Changing a nanobody's interface with a Bacillaceae general stress protein

The starting design is a nanobody that sits across loops and neighbouring helices of its target, a general stress protein from Bacillaceae. All structures and binding effects here are computed rather than measured, so they may be mistaken.

Target: MNIQQLQSQKDFEQALETNEQFFLLKHSLTCPISSTAKQAYERFAETTRTPTYILHVQEARDLSQQIANSHDVKHESPQILQFKDHEVVWHTSHWNITPDSLERADDQS

Starting design: QVQLVESGGGLVQAGGSLRLSCAASGSDEPIDYTGWYRQAPGKQRELVAAITSGDSIKYADSVKGRFTLSRDNAKNTVYLQMNSLKPEDTAVYYCNVEAWGSYWGQGTQVTVSS

Backbone model:
């Protein structure tokens, strides 16, 4: 399993403590745009060495809001956030989530 | 709960125009995006056009240059202007809204005769 699910603030804090850098996808479970983004993320996760996480917006709404507030990044779904040293260094959303954009973000980190 | 009212569908000759509307109501949560999808008989539902709360717009390649998406924030309504309609545009058109969950209209039929 290359992608780990976060459900709570505690899970997110553990991801920050464990990893110098990681990606997080905010995924909306029944949204076609988010389903397409998830497929791109799954392909990316198969080849990257960077840890990859996912949360489901419907199930982890409080976590999603806390992340947006704490890092001053407007909540969107689907949304990718790249964390490095506990800070968001890159993010993108909706149809901009592609294998190419993920690979570029990964290479520039 | 978000409720969606779709309107503007119908029967039109090839080369004609229709304007679809999607009015959203009943949500206290900000809308992330509104999109139009369509489904023809025997085909999968496909994205036609979507607009985010930040006014970023995406069109399917098959409709670029013919369809225009716009938003009236005062009415909480998104419009799809469909020009130069072709028989291949025949489908049921669905409005989709993302607001901490995905919400769908009941669909409106668009039929383009040759």
């Amino acid at each position: 399993m290359n992608i780990q699910q976060l459900q709570s603030q505690k899970d997110f804090e553990q991801a920050l403590e464990t990893n110098e850098q990681f990606f997080l996808l905010k995924h909306s479970l029944t949204c076609p745009i988010s389903s397409t983004a998830k497929q791109a993320y799954e392909r990316f996760a198969e080849t990257t060495r960077t840890p990859t996480y996912i949360l489901h917006v419907q199930e982890a709404r409080d976590l999603s809001q806390q992340i947006a507030n704490s890092h001053d990044v407007k909540h969107e779904s689907p949304q990718i956030l790249q964390f490095k040293d506990h800070e968001v260094v890159w993010h993108t959303s909706h149809w901009n989530i592609t294998p190419d954009s993920l690979e570029r973000a990964d290479d520039q980190s | 709960q978000v409720q969606l009212v779709e309107s503007g569908g119908g029967l039109v000759q090839a080369g004609g125009s229709l304007r679809l509307s999607c009015a959203a109501s009943g949500s206290d949560e900000p809308i992330d995006y509104t999109g139009w999808y369509r489904q023809a008989p025997g085909k999968q539902r496909e994205l036609v056009a979507a607009i985010t709360s930040g006014d970023s717009i995406k069109y399917a390649d098959s409709v670029k240059g013919r369809f225009t998406l716009s938003r009236d924030n005062a009415k909480n309504t998104v419009y799809l202007q469909m020009n130069s309609l072709k028989p291949e545009d025949t489908a049921v058109y669905y409005c989709n809204v993302e607001a901490w969950g995905s919400y769908w209209g009941q669909g409106t039929q668009v039929t383009v005769s040759s």

Numbering is sequential along each chain, and residues belong to the binder unless marked as the target's. In CDR1, Asp32 and Tyr33 meet target His94, while CDR2 gathers around target Trp95. In CDR3, Trp100 lies against target Val57, Arg61, Ser64, Gln65 and His75. Framework residues Tyr37 and Trp104 touch target Pro32.

1. Q: What does proline in place of Lys58 do? A: It is predicted to impair binding severely. The lysine rests against target Trp95, but the variant has no reliable placement. Proline restricts the backbone and may distort this strand.

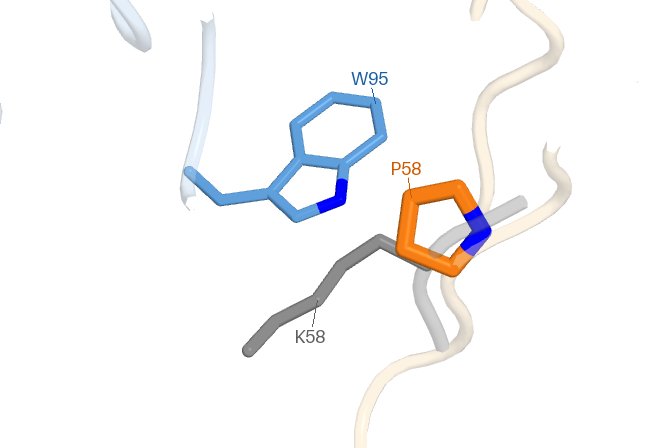
Proline in place of Lys58 beside target Trp95, with the old side chain gray, the new one orange and the target blue. In every panel, a dashed line is a polar contact in that particular model; the text goes by what most predictions agree on, which may be fewer bonds.

2. Q: What about asparagine in place of Thr52, tyrosine in place of Lys58 and aspartate in place of Gly101? A: The modelled interface improves, and all three are carried forward. Asn52 adds a hydrogen bond to target His94, Tyr58 offers target Trp95 an aromatic neighbour, and Ser56 gains a hydrogen bond to that tryptophan. Asp101 takes over Glu29's salt bridge with target Arg61, while Glu98 loses its hydrogen bonds. No single change can be credited.

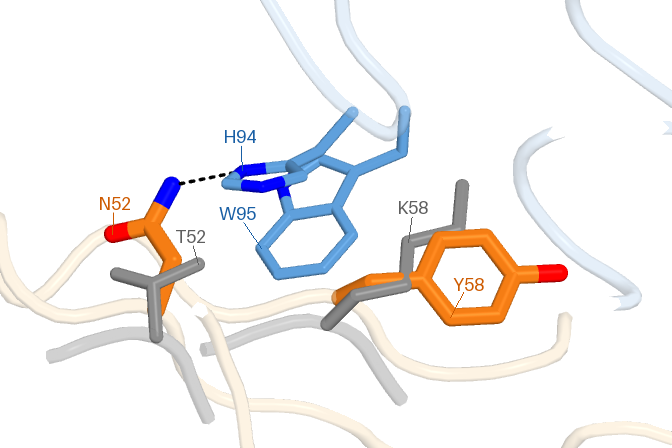
Asparagine in place of Thr52 and tyrosine in place of Lys58, with target His94 and Trp95.

3. Q: How does arginine in place of Asp32 fare? A: It is expected to hurt greatly. Although near the like charge of target Glu76, aspartate hydrogen-bonds to target His94 and the backbone of target Ser77. Arginine trades these for a bond to the backbone of target His75 and approaches positive target Lys74, probably a poor exchange.

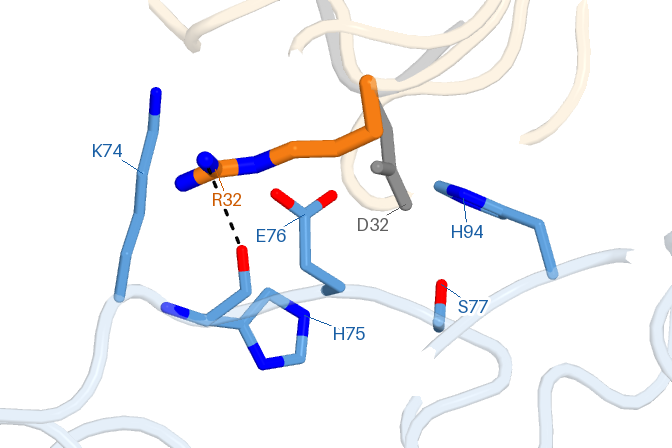
Arginine in place of Asp32, with target Lys74, His75, Glu76, Ser77 and His94.

4. Q: What follows from arginine in place of both Tyr58 and Trp100, with alanine in place of Glu98? A: The modelled interface deteriorates sharply, leaving no dependable pose. Removing the rings that meet target Trp95 and Val57 may contribute, as may putting positive charge near target Arg61.

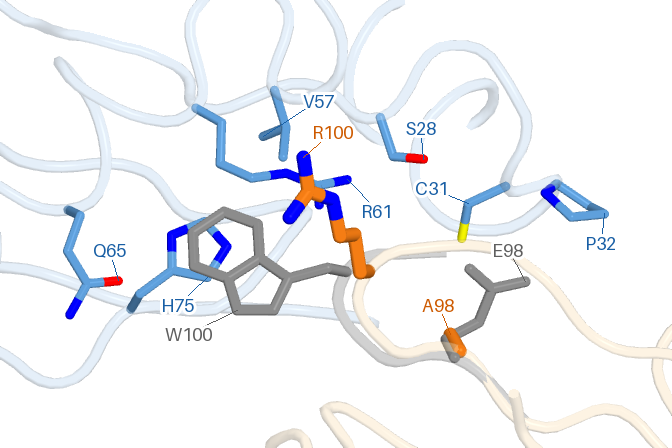
Arginine in place of Trp100 and alanine in place of Glu98, overlaid on the earlier pose with target Cys31, Val57 and Arg61.

5. Q: And aspartate in place of Ser56, with histidine in place of Glu98? A: The pair is predicted to improve binding and is kept. Asp56 retains the hydrogen bond to target Trp95 and adds one to target Asn96. His98 stays against target Cys31 and restores bonds to target Ser28 and Ser77. Backbone hydrogen bonds also link Trp100 to target Gln58 and Ser102 to target Thr30. This wider polar network plausibly explains the gain.

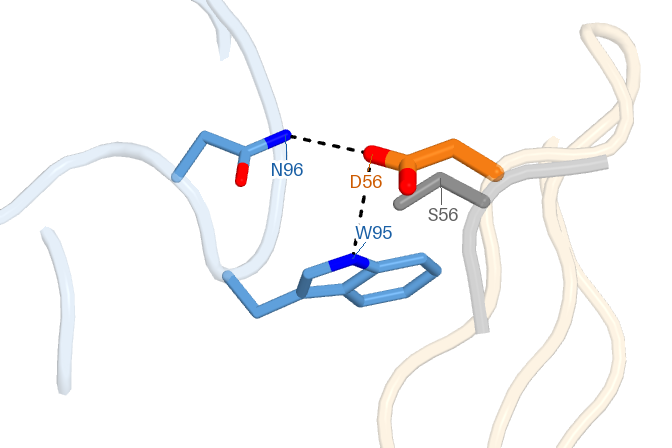
Aspartate in place of Ser56, with target Trp95 and Asn96.

6. Q: What happens with arginine in place of Tyr33 and tyrosine in place of Asp101? A: Together they are expected to hurt badly, and the pose becomes uncertain. Tyr33 touches target Cys31, Ile33, His94 and Trp95, a largely nonpolar patch that may not accept a charge. Asp101 makes little contact, but added bulk there could also matter.

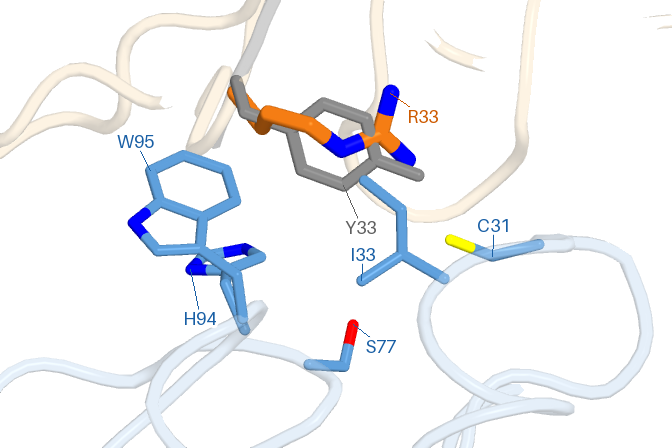
Arginine in place of Tyr33, with target Cys31, Ile33, His94 and Trp95.

7. Q: What of phenylalanine in place of Ile51, leucine in place of Asn52 and glutamate in place of Asp101? A: These are predicted to impair binding heavily, and no trustworthy pose emerges. Leucine cannot reproduce asparagine's hydrogen bond to target His94. Ile51 hardly reaches the target, so phenylalanine might instead disturb the nanobody's own packing.

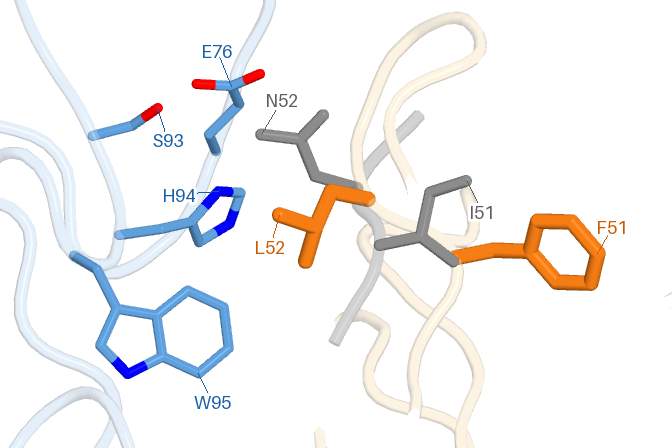
Leucine in place of Asn52 and phenylalanine in place of Ile51, with target His94 and Trp95.

8. Q: What does leucine in place of Ala99 do? A: The modelled interface is essentially unchanged, and alanine stays. Both side chains only graze target Ser77, so the extra bulk apparently finds nothing to grip.

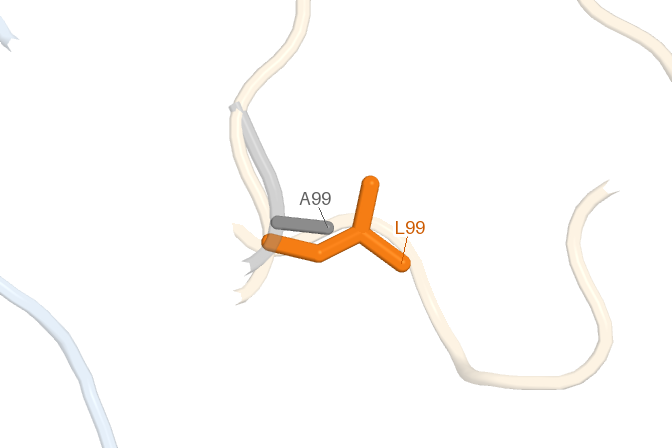
Leucine in place of Ala99, with no target residue close enough to draw.

9. Q: How about histidine in place of Ser102? A: The modelled interface deteriorates markedly. Histidine touches target Thr30 and Cys31 but loses serine's hydrogen bonds with that threonine. Trp100 also loses its bond to target Gln58, and Trp104 leaves target Pro32, suggesting that the larger ring displaces the loop.

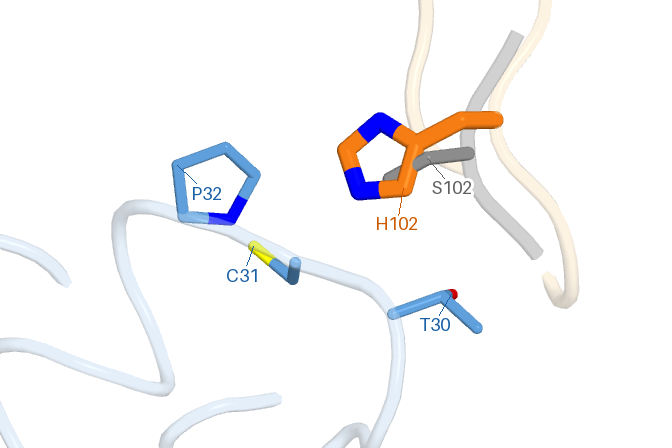
Histidine in place of Ser102, with target Thr30, Cys31 and Pro32.

10. Q: What comes of serine in place of Asn52 and threonine in place of Ile57? A: Predicted binding holds about level, and neither is kept. Serine gives up target His94 but still meets target Trp95, which position 57 only brushes either way. The Asn52 hydrogen bond therefore seems dispensable.

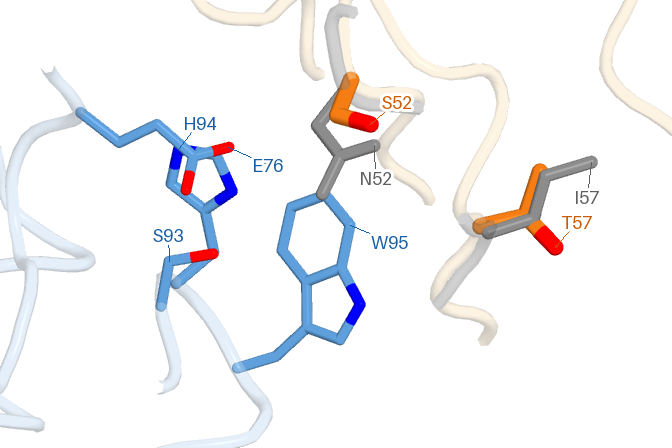
Serine in place of Asn52 and threonine in place of Ile57, with target His94 and Trp95.

11. Q: What about lysine in place of Tyr58, serine in place of His98 and tyrosine in place of Trp100? A: This variant is expected to hurt. Lys58 still meets target Trp95, and Tyr100 keeps most of tryptophan's partners. However, the short Ser98 misses the bonds to target Ser28 and Ser77, and Leu47 parts from target Ile33. Any of the three changes could contribute.

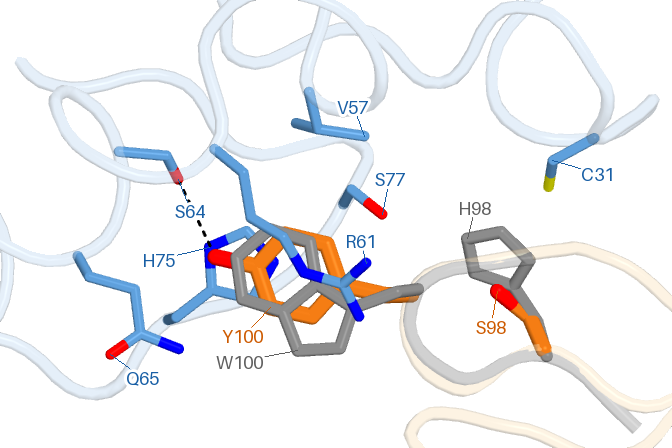
Tyrosine in place of Trp100 and serine in place of His98, with target Val57, Arg61, Ser64 and Ser77.

12. Q: How do lysine in place of Asp32 and leucine in place of His98 fare? A: They are predicted to impair binding greatly, with no credible pose. Neither side chain can accept hydrogen bonds, which may disrupt the network around target Ser77 and His94. Positive charge at position 32 is again a suspect.

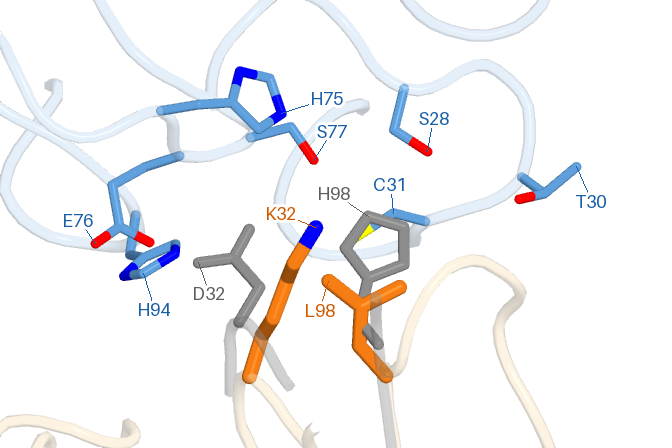
Lysine in place of Asp32 and leucine in place of His98, with target Ser28, Ser77 and His94.

13. Q: And serine in place of Trp100? A: The modelled interface deteriorates. A backbone hydrogen bond to target Arg61 replaces broad contact with target Val57, Arg61, Ser64 and His75. Serine is probably too small to cover this surface.

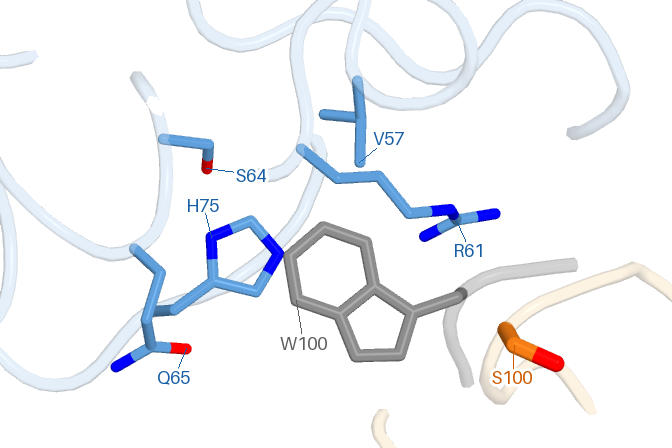
Serine in place of Trp100, with target Val57, Arg61, Ser64 and His75.

14. Q: What does isoleucine in place of Tyr33 do? A: It is expected to help, and gives the best design so far. Isoleucine keeps contact with target Ile33 and His94 while giving up target Cys31 and Trp95. A compact nonpolar side chain may fit more easily, though the contacts alone do not explain the gain.

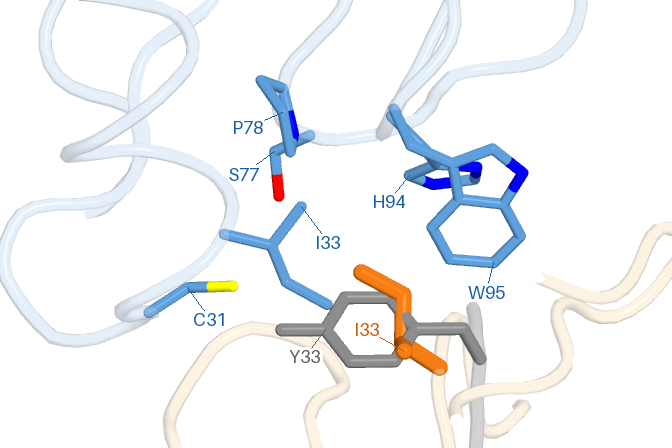
Isoleucine in place of Tyr33, with target Cys31, Ile33, His94 and Trp95.

15. Q: What of serine in place of Asn52, glutamate in place of His98 and asparagine in place of Asp101? A: Predicted binding scarcely shifts, and the best design so far stands. These positions lose hydrogen bonds to target His94, Ser28, Ser77 and Thr30, while Ser102 rearranges its bonding to that threonine. Why the losses cost so little is unclear.

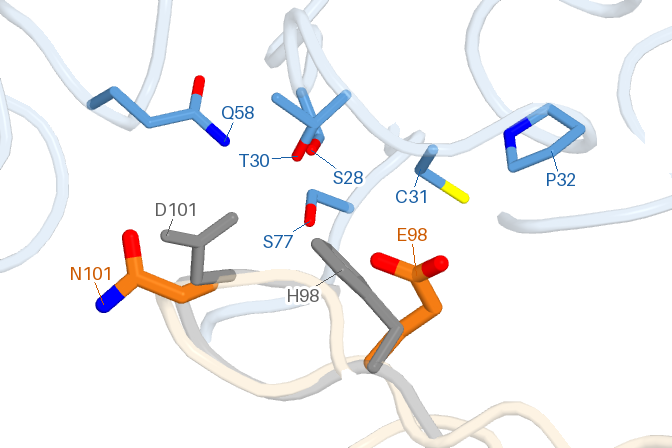
Glutamate in place of His98 and asparagine in place of Asp101, with target Ser28, Thr30, Cys31 and Ser77.

16. Q: What happens with valine in place of Ile51, asparagine in place of Asp56 and glycine in place of Ser102? A: The combination is predicted to impair binding. Position 51 remains peripheral, Asn56 loses the bonds to target Trp95 and Asn96, and Gly102 holds target Thr30 only through its own backbone. Either loss could contribute.

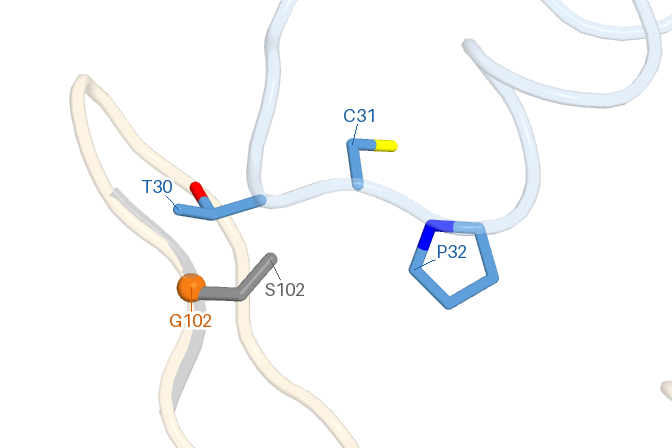
Glycine in place of Ser102, with target Thr30, Cys31 and Pro32.

17. Q: How about tyrosine in place of Asn52, lysine in place of Asp56 and aspartate in place of Tyr58? A: The modelled interface deteriorates steeply, and the nanobody cannot be placed reliably. All three original residues touch target Trp95, so altering their size and charge together probably dismantles that patch.

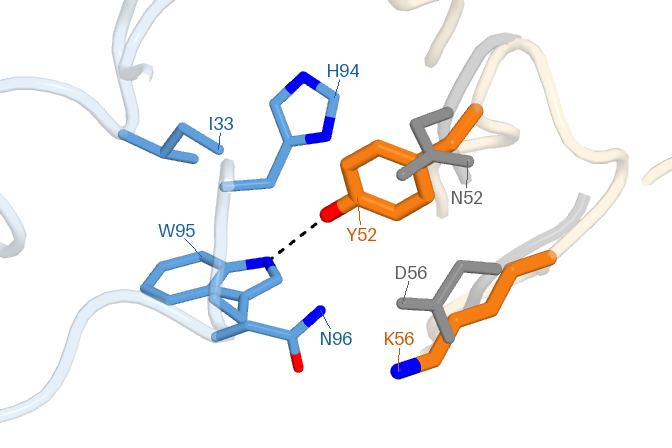
Tyrosine in place of Asn52 and lysine in place of Asp56, with target His94, Trp95 and Asn96.

The best design overall is variant 14: QVQLVESGGGLVQAGGSLRLSCAASGSDEPIDITGWYRQAPGKQRELVAAINSGDDIYYADSVKGRFTLSRDNAKNTVYLQMNSLKPEDTAVYYCNVHAWDSYWGQGTQVTVSS

It carries the new residues Ile33, Asn52, Asp56, Tyr58, His98 and Asp101. Its interface is modelled with confidence, and it is predicted to bind far better than the starting design.

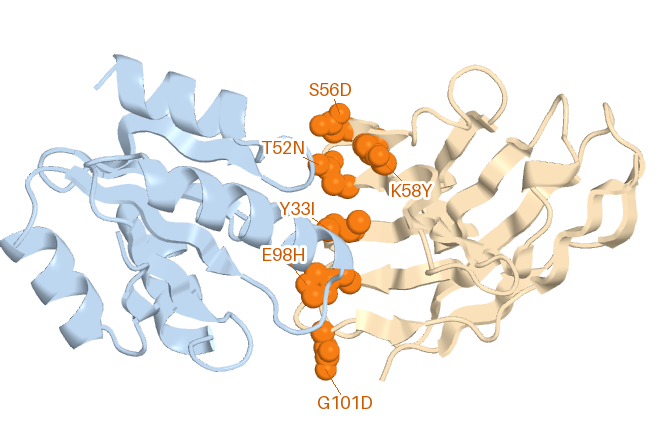
The final complex, with the target pale blue, the binder pale orange and side chains that differ from the start as orange spheres.

The predictions favor aspartate at position 32 for hydrogen bonds to target Ser77 and His94, with a compact nonpolar residue at 33. They favor a large aromatic at 100 against target Val57, Arg61 and His75, and a small serine at 102 beside target Thr30. Around target Trp95, the preferred set is a small polar residue at 52, aspartate at 56 and tyrosine at 58, although their separate contributions are unresolved. Histidine or glutamate can serve at 98, and 99 tolerates leucine. The predictions argue against positive charge at 32, proline at 58, a small residue at 100 and bulk at 102. Less certainly, since each came with other changes, they also disfavor positive charge at 33, 56 and 100.